Student: What surface of the target does the binder cover?

Tutor: The target is a bacterial glutaredoxin, and the binder covers a largely aromatic patch formed by a helical stretch and nearby loops.

Student: These are the sequences I have.

Target: MADSGKIRVTIYRFTGKQGFFTIPERYCEECDLTIAVTRDVLQELNESRFELVIKPWFLYFWEPLWRGGWHAPIVTINGRIFSQGVVPKKDEIKTALAAAQRALEIISV

Starting minibinder: GVVREIVRAIERYRRRGYPSPYEYPLYAFLAVLADEGDEEARRVLREAEREKGIRLSDFREEIRDFKAFARREGRSPRELIRRLLRRLA

Modelled complex:
Amino acid sequence: MADSGKIRVTIYRFTGKQGFFTIPERYCEECDLTIAVTRDVLQELNESRFELVIKPWFLYFWEPLWRGGWHAPIVTINGRIFSQGVVPKKDEIKTALAAAQRALEIISV
Amino acid sequence: GVVREIVRAIERYRRRGYPSPYEYPLYAFLAVLADEGDEEARRVLREAEREKGIRLSDFREEIRDFKAFARREGRSPRELIRRLLRRLA
């Protein structure tokens, strides 16, 4: 879809606004923590090459489900499941982003 | 058919809790099918509109994004919905 060379990081959260209803934070503390940790990593990298997209799970669950993901919070990197049902560690996120950057550079040659 | 499978899934999620959070996304599948011209899906949505106030216009963004996703996967929206429903079972 995107024509840019940016790496898209998508987080599917269980909580928050889900169209016509809202799920309180207490039902998935991992969702907010995952968002916070991921934002911290992207800020630390200070990279304009990344795009962070937050999607409501109940409106977009079909995207990760097609890829084998079911347990929010789900983090995808360029459409591939990176983590689900956990709060990923910062070093794991950094390693995955570095791998995605190398893959993008190979394709662009 | 696919519409009947969606209705059965909606009924299953209703039994788990009311209102079930998954009930509303399954109406998005019906909205996609209705937008594609499925008469049974249109009928089910009209009933949902009368009962719950759920309208096709409530899903415009999701319909657009779902159809774009189906195109990228090389599948019709109906086929993609059928396969997704089997993964929900």

Tutor: The structures we discuss are computed, as is every verdict on whether binding rises, falls or holds; nothing is measured. Each candidate is compared with the working design, the best one up to that point.

Student: Would the binder bind better or worse after Y24L+P25M?

Tutor: Better, by prediction, so this becomes the working design. In the binder's second helix, Tyr24 lies against target Phe21, whereas Leu24 meets target Leu59. Met25 keeps the proline's contacts with target Phe58 and Phe61. Flexible hydrophobic side chains plausibly suit this greasy surface, but neither mutation can be credited alone.

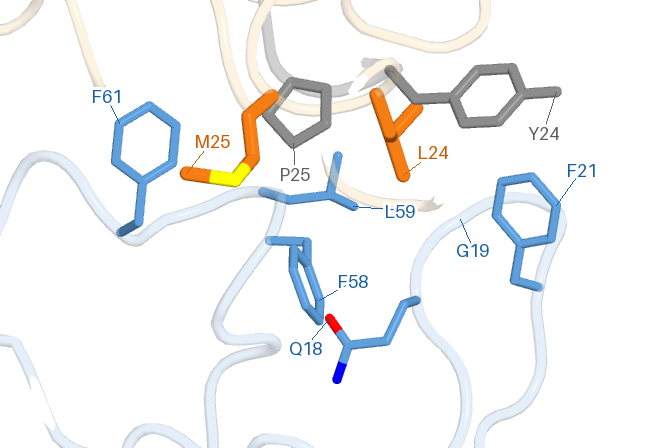
Y24L+P25M near target Phe21, Phe58, Leu59 and Phe61, with old side chains gray, new ones orange and target residues blue. In every panel, a dashed line is a polar contact in that particular model; the text follows the consensus of the predictions, so the two can differ.

Student: With E73Q, is binding tightened or loosened?

Tutor: Seemingly neither in the model, so the working design stays. Gln73, in the binder's fourth helix, still touches and hydrogen-bonds to target Trp66 but lacks glutamate's salt bridge to target Arg67. That charge pair appears dispensable.

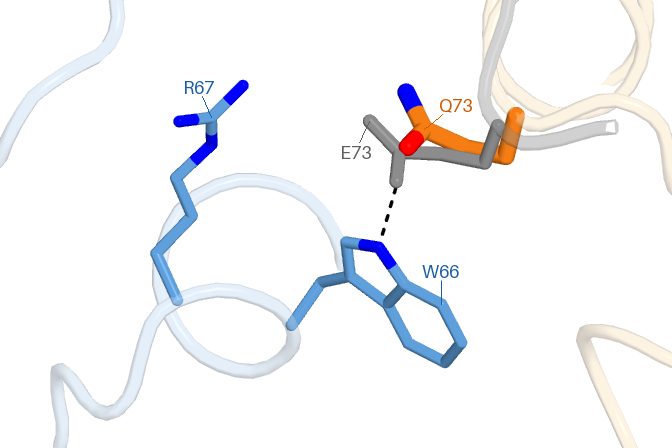
E73Q beside target Trp66 and Arg67.

Student: Is binding preserved, improved or reduced following F69D+E73M?

Tutor: Reduced, the prediction says, and both are dropped. Binder Phe69 rests against target Trp62, Glu63 and Trp66, while Asp69 only grazes target Trp62 and Arg67. Met73 touches target Trp66 but forms no hydrogen bond or salt bridge. Swapping a ring for a small charge beside tryptophans is a likely cost, though either mutation could contribute.

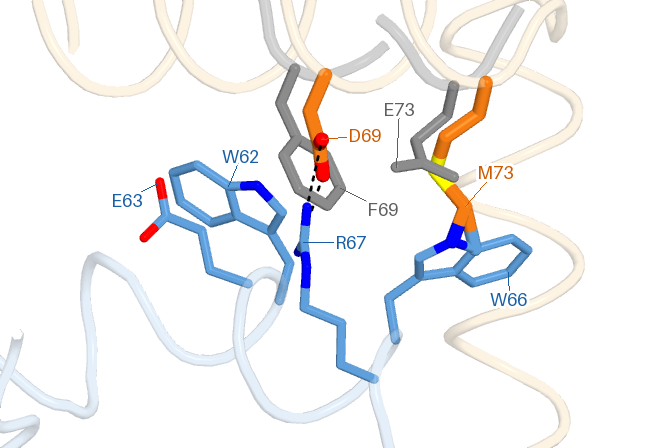
F69D+E73M with target Trp62, Glu63, Trp66 and Arg67.

Student: Is the F66V candidate worse at binding than the working design?

Tutor: Yes, it is predicted to be worse, so binder Phe66 stays. Valine still touches target Trp62, but other contacts shift: binder Met25 leaves target Phe58, and binder Phe29 moves from target Phe61 to Trp62. The larger ring may support the surrounding packing.

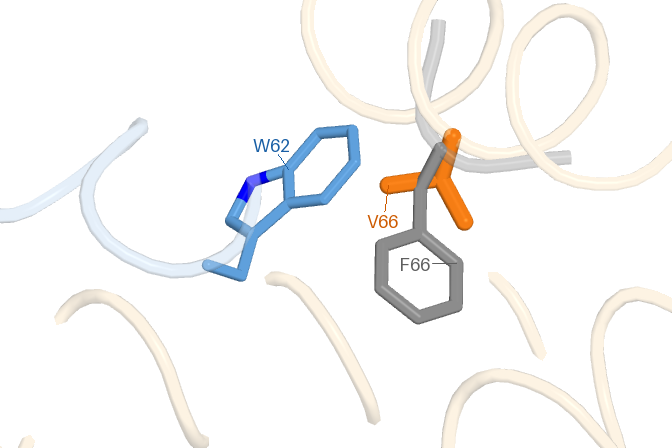
F66V next to target Trp62.

Student: Is R83A+L88F worth pursuing?

Tutor: Not for binding, which is expected to be unchanged, so we leave it. In the binder's fifth helix, Ala83 touches target Trp66 as arginine does. Phe88 keeps leucine's contacts with target Phe61 and Trp70 but misses Leu65. The long arginine seems unnecessary here.

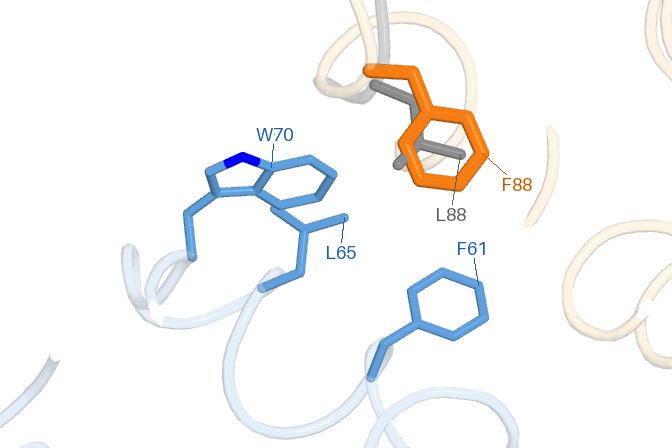
L88F among target Phe61, Leu65 and Trp70.

Student: Does L84Y outperform the working design?

Tutor: No, they are modelled as performing alike, and binder Leu84 stays. Tyrosine keeps the contacts with target Trp62, Leu65 and Trp66 and adds a hydrogen bond to the Trp62 backbone. However, binder Arg87 loses its bond to the target Trp66 backbone, and binder Glu73 its salt bridge, so the changes may cancel.

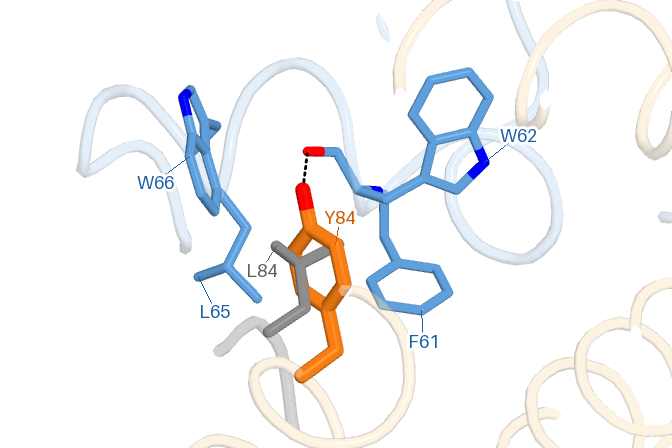
L84Y against target Trp62, Leu65 and Trp66.

Student: Would binding be better or worse after F69L+L84I?

Tutor: Much worse, according to the prediction, and the pair is rejected. Binder Phe69 and Leu84 both contact target Trp62 and Trp66, so reshaping both may undermine that grip. The candidate has no reliable pose, which leaves no new contacts to interpret.

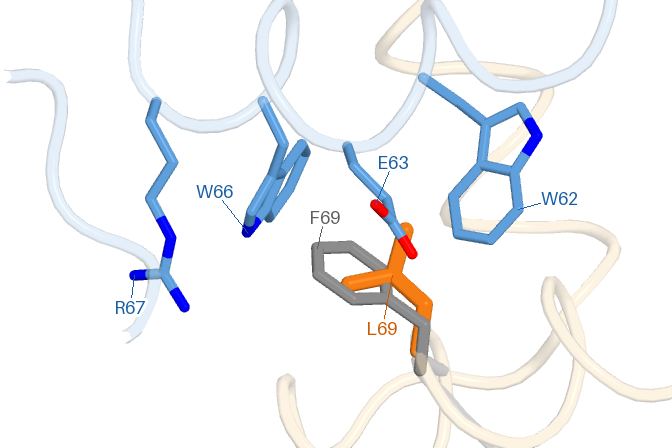
F69L, overlaid on the earlier design's pose, near target Trp62, Glu63 and Trp66.

Student: Does D65P tighten or loosen binding?

Tutor: It loosens it greatly, by the look of the model, so it is discarded. Binder Asp65 hydrogen-bonds to target Tyr60 and lies against both Tyr60 and Trp62. Proline cannot make that bond and may distort the fourth helix, but no dependable pose emerges to confirm this.

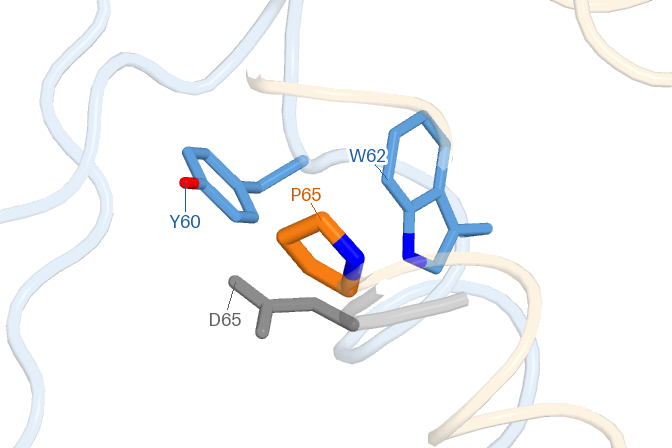
D65P near target Tyr60 and Trp62.

Student: Is binding preserved, improved or reduced with F69W?

Tutor: Reduced, as computed, so the working design is unchanged. Binder Trp69 still meets target Trp62 and Trp66 but loses phenylalanine's contact with target Glu63. The bigger ring may sit less comfortably in these surroundings.

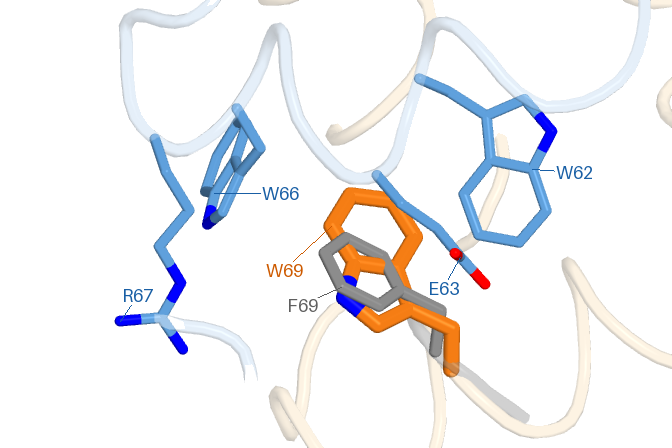
F69W beside target Trp62, Glu63 and Trp66.

Student: Is F69R+L88N worse than the working design?

Tutor: Yes, far worse in prediction, and neither is kept. Binder Phe69 normally covers target Trp62 and Trp66, and binder Leu88 meets target Phe61, Leu65 and Trp70. Polar replacements probably suit these hydrophobic neighbors poorly, although the pose is too uncertain to show how.

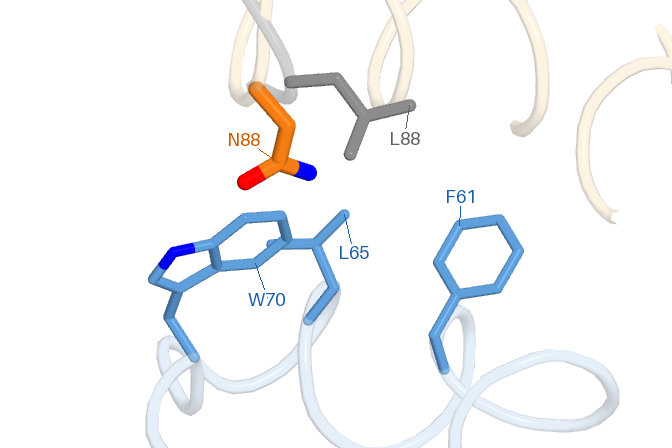
L88N, superimposed on the earlier design's pose, near target Phe61, Leu65 and Trp70.

Student: Is P21I worth pursuing?

Tutor: Yes, it is predicted to bind better and joins the working design. Binder Pro21 touches only target Phe58 at this stage. Isoleucine keeps that contact and reaches target Gln18, Phe21 and Ile23, suggesting that a larger branched side chain fills the space beside the target's loop.

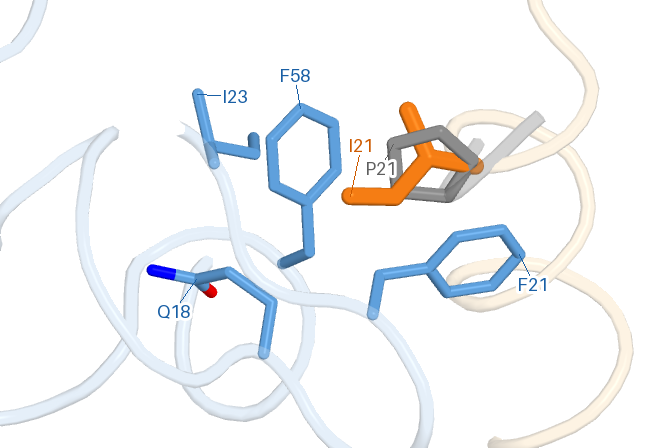
P21I with target Gln18, Phe21, Ile23 and Phe58.

Student: Does E62M outperform the working design?

Tutor: No, their computed binding is comparable, so we pass on it. Binder Glu62 touches target Leu59 and Tyr60; methionine touches target Phe58, Leu59 and Trp62. Binder Ile21 meanwhile loses some loop contacts. Extra hydrophobicity here brings no evident net benefit.

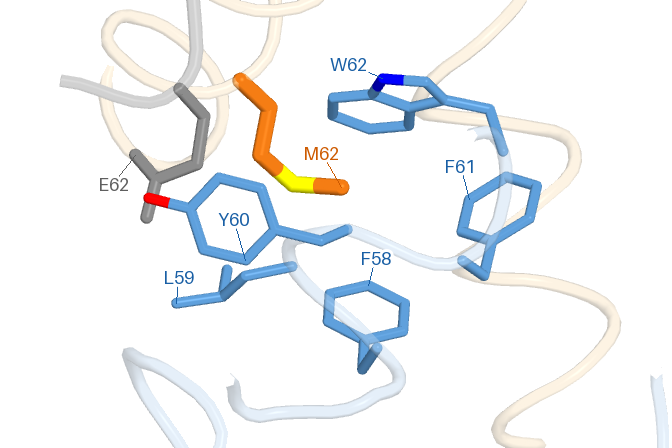
E62M among target Phe58, Leu59, Tyr60 and Trp62.

Student: Would the binder do better or worse after D65N?

Tutor: Better, the model indicates, and we carry it forward. Binder Asn65 retains aspartate's hydrogen bond to target Tyr60 and its packing against Tyr60 and Trp62, then adds a bond to the target Leu59 backbone. An amide can donate a hydrogen bond to a backbone carbonyl, which a carboxylate cannot, and that may explain the gain.

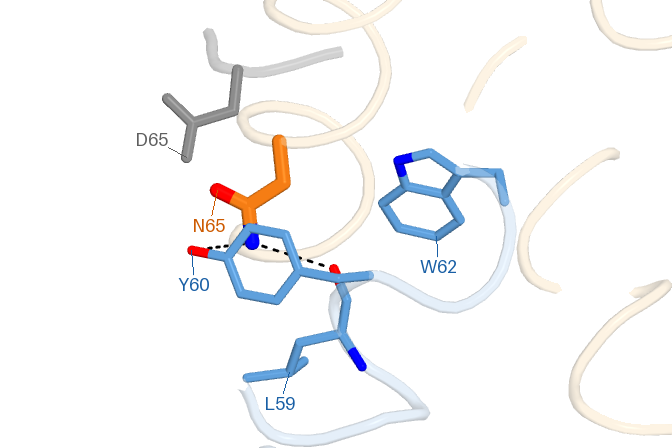
D65N beside target Leu59, Tyr60 and Trp62.

Student: With L88E, is binding tightened or loosened?

Tutor: Loosened, by prediction, so binder Leu88 remains. Leucine now touches target Leu65 and Trp70, while glutamate keeps only Trp70. Neighboring binder Arg87 also loses its packing against target Leu65. A charge is probably unwelcome on this nonpolar edge.

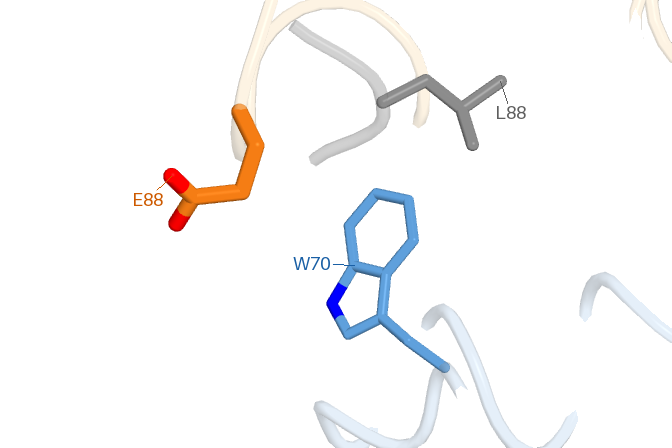
L88E near target Trp70, with the old binder laid onto the new pose.

Student: Is binding preserved, improved or reduced following D58N+L84I?

Tutor: Preserved, as modelled, so neither is adopted. Binder Asn58 touches target Phe20 just as aspartate does. Binder Ile84 keeps target Trp62 and Leu65 but loses Trp66. Isoleucine's being tolerated here hints that F69L drove the earlier loss with F69L+L84I, though the background differs.

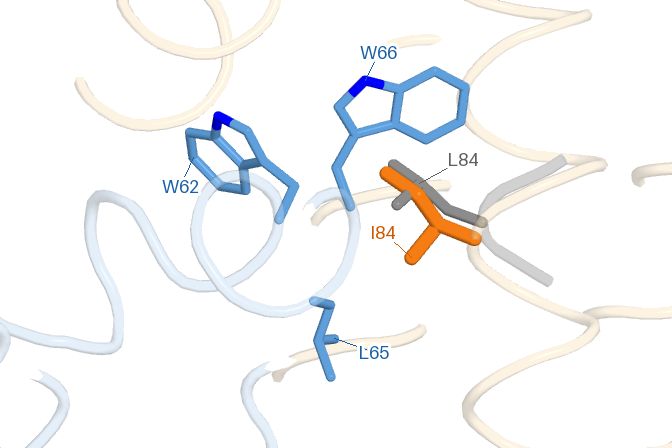
L84I beside target Trp62, Leu65 and Trp66.

Student: Is F29W+E73A worse than the working design?

Tutor: Yes, it is expected to bind worse, and we set it aside. Binder Trp29 adds target Leu65 to the existing Phe61 contact, but binder Met25 loses target Trp57 and Phe58. Binder Ala73 gives up glutamate's links to target Trp66 and Arg67, with no stable contact left. Crowding by the new ring or those lost links could be responsible.

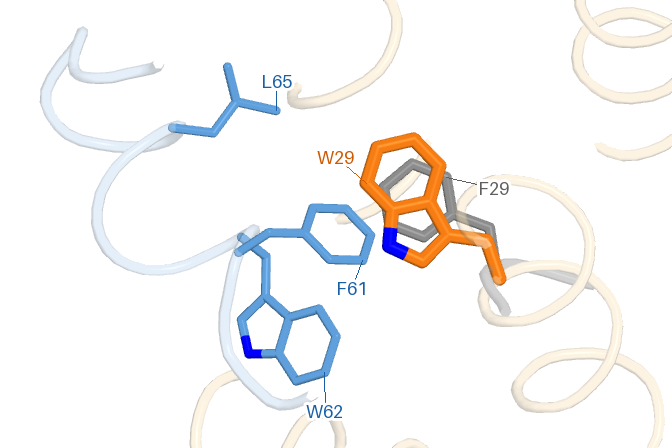
F29W near target Phe61, Trp62 and Leu65.

Student: Is L24A+M25P worth pursuing?

Tutor: No, predicted binding is far worse, so binder Leu24 and Met25 stay. Leucine now spans target Phe20, Phe21 and Phe58, whereas alanine reaches only Phe58. Proline keeps target Trp57, Phe58 and Phe61 but loses methionine's reach to Trp70. Shortening both side chains probably leaves the aromatic patch poorly covered.

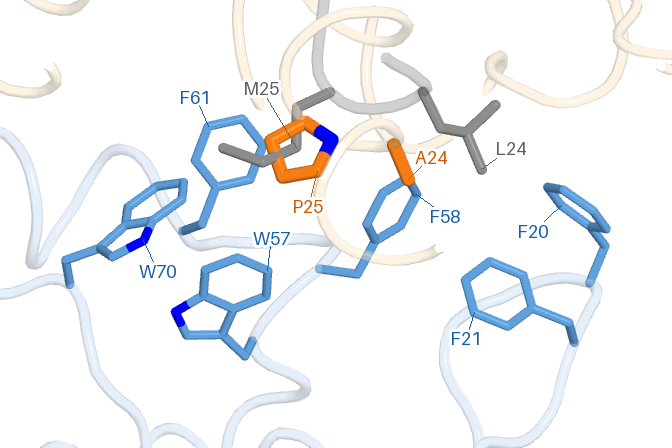
L24A+M25P with target Phe20, Phe21, Trp57, Phe58, Phe61 and Trp70.

Student: Does E62D+F69W outperform the working design?

Tutor: Yes, it does in the prediction, and it becomes the working design. Binder Asp62 keeps target Phe58 and Trp62 but releases Leu59. Binder Trp69 matches phenylalanine's contacts with target Trp62, Glu63 and Trp66, while binder Glu73 and Arg75 let go of Trp66.

Student: But F69W alone was predicted to hurt.

Tutor: It was, before P21I and D65N, and there it lost target Glu63. Those mutations or the shorter Asp62 may help the ring fit. The contacts do not settle it, and E62D is never seen alone.

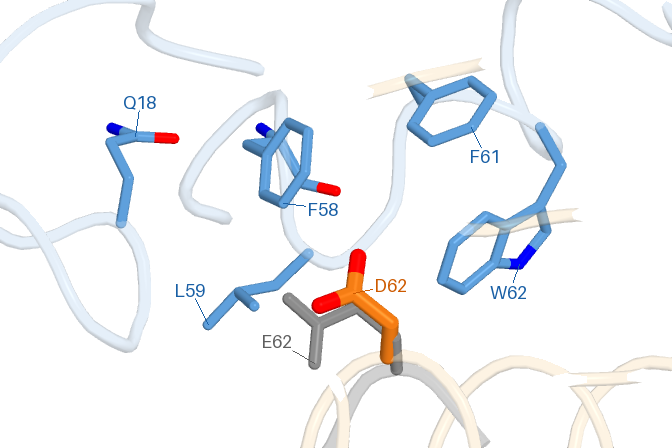
E62D near target Phe58, Leu59 and Trp62.

Student: Would binding be better or worse after W69H+L84F?

Tutor: Far worse, the computation suggests, so both are rejected. Binder Trp69 and Leu84 each contact target Trp62 and Trp66, and the candidate yields no trustworthy pose. Since tyrosine was tolerated at binder position 84, the smaller, more polar His69 is the likelier culprit, though that is an inference.

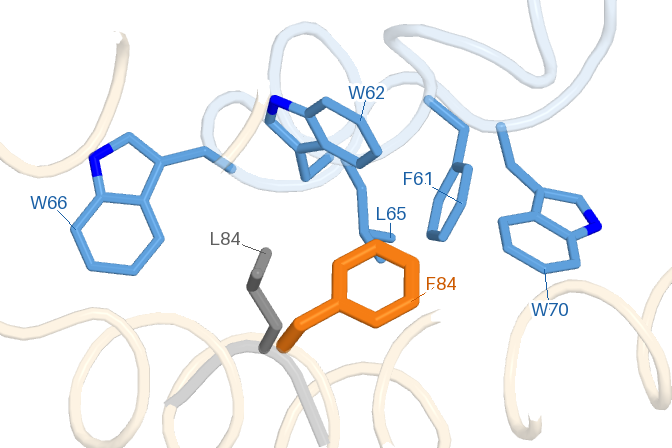
L84F, placed on the earlier design's pose, near target Trp62, Leu65 and Trp66.

Student: Which design is best overall?

Tutor: The one carrying P21I+Y24L+P25M+E62D+D65N+F69W. It is predicted to bind far better than the starting design, with a confidently modelled interface.

Final sequence: GVVREIVRAIERYRRRGYPSIYELMLYAFLAVLADEGDEEARRVLREAEREKGIRLSDFREDIRNFKAWARREGRSPRELIRRLLRRLA

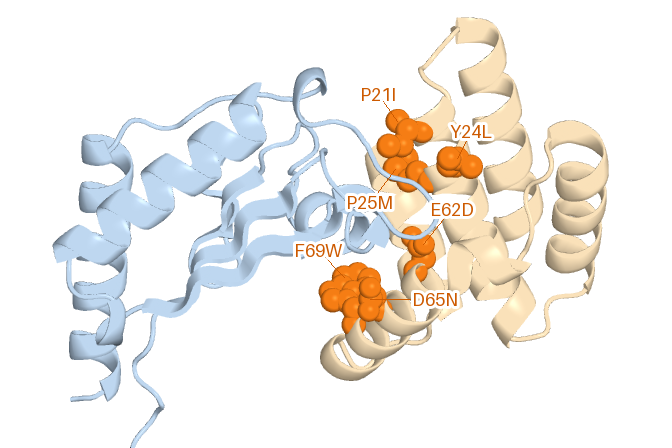
The final complex, with the target pale blue, the binder pale orange and side chains that differ from the start as orange spheres.

Student: So what does this target want from a binder?

Tutor: The predictions favor broad hydrophobic coverage with a well-placed polar anchor. In the binder's second helix, Ile21, Leu24 and Met25 supply sizeable aliphatic side chains for target Phe14, Phe20, Phe21, Trp57, Phe58, Phe61 and Trp70.

In the fourth helix, they favor an amide at binder position 65, bonding to target Tyr60 and the Leu59 backbone. They also favor Phe66 against target Trp62, and a large aromatic at position 69 across target Trp62 and Trp66. Whether phenylalanine or tryptophan is preferred there depends on context, and tryptophan's gain comes alongside binder Asp62.

In the fifth helix, binder positions 84 and 88 suit hydrophobic side chains around target Leu65, with some freedom of shape. The charges at binder positions 58, 73 and 83 appear to matter little.

Student: And what should a design avoid?

Tutor: The predictions disfavor proline at binder position 65, valine at 66, a charge at 88, and shrinking 24 and 25 together. Every candidate with a smaller or charged residue at 69 also fares worse, though each carries another mutation. An extra contact or hydrogen bond is not enough in itself, since it can come at the expense of neighboring ones.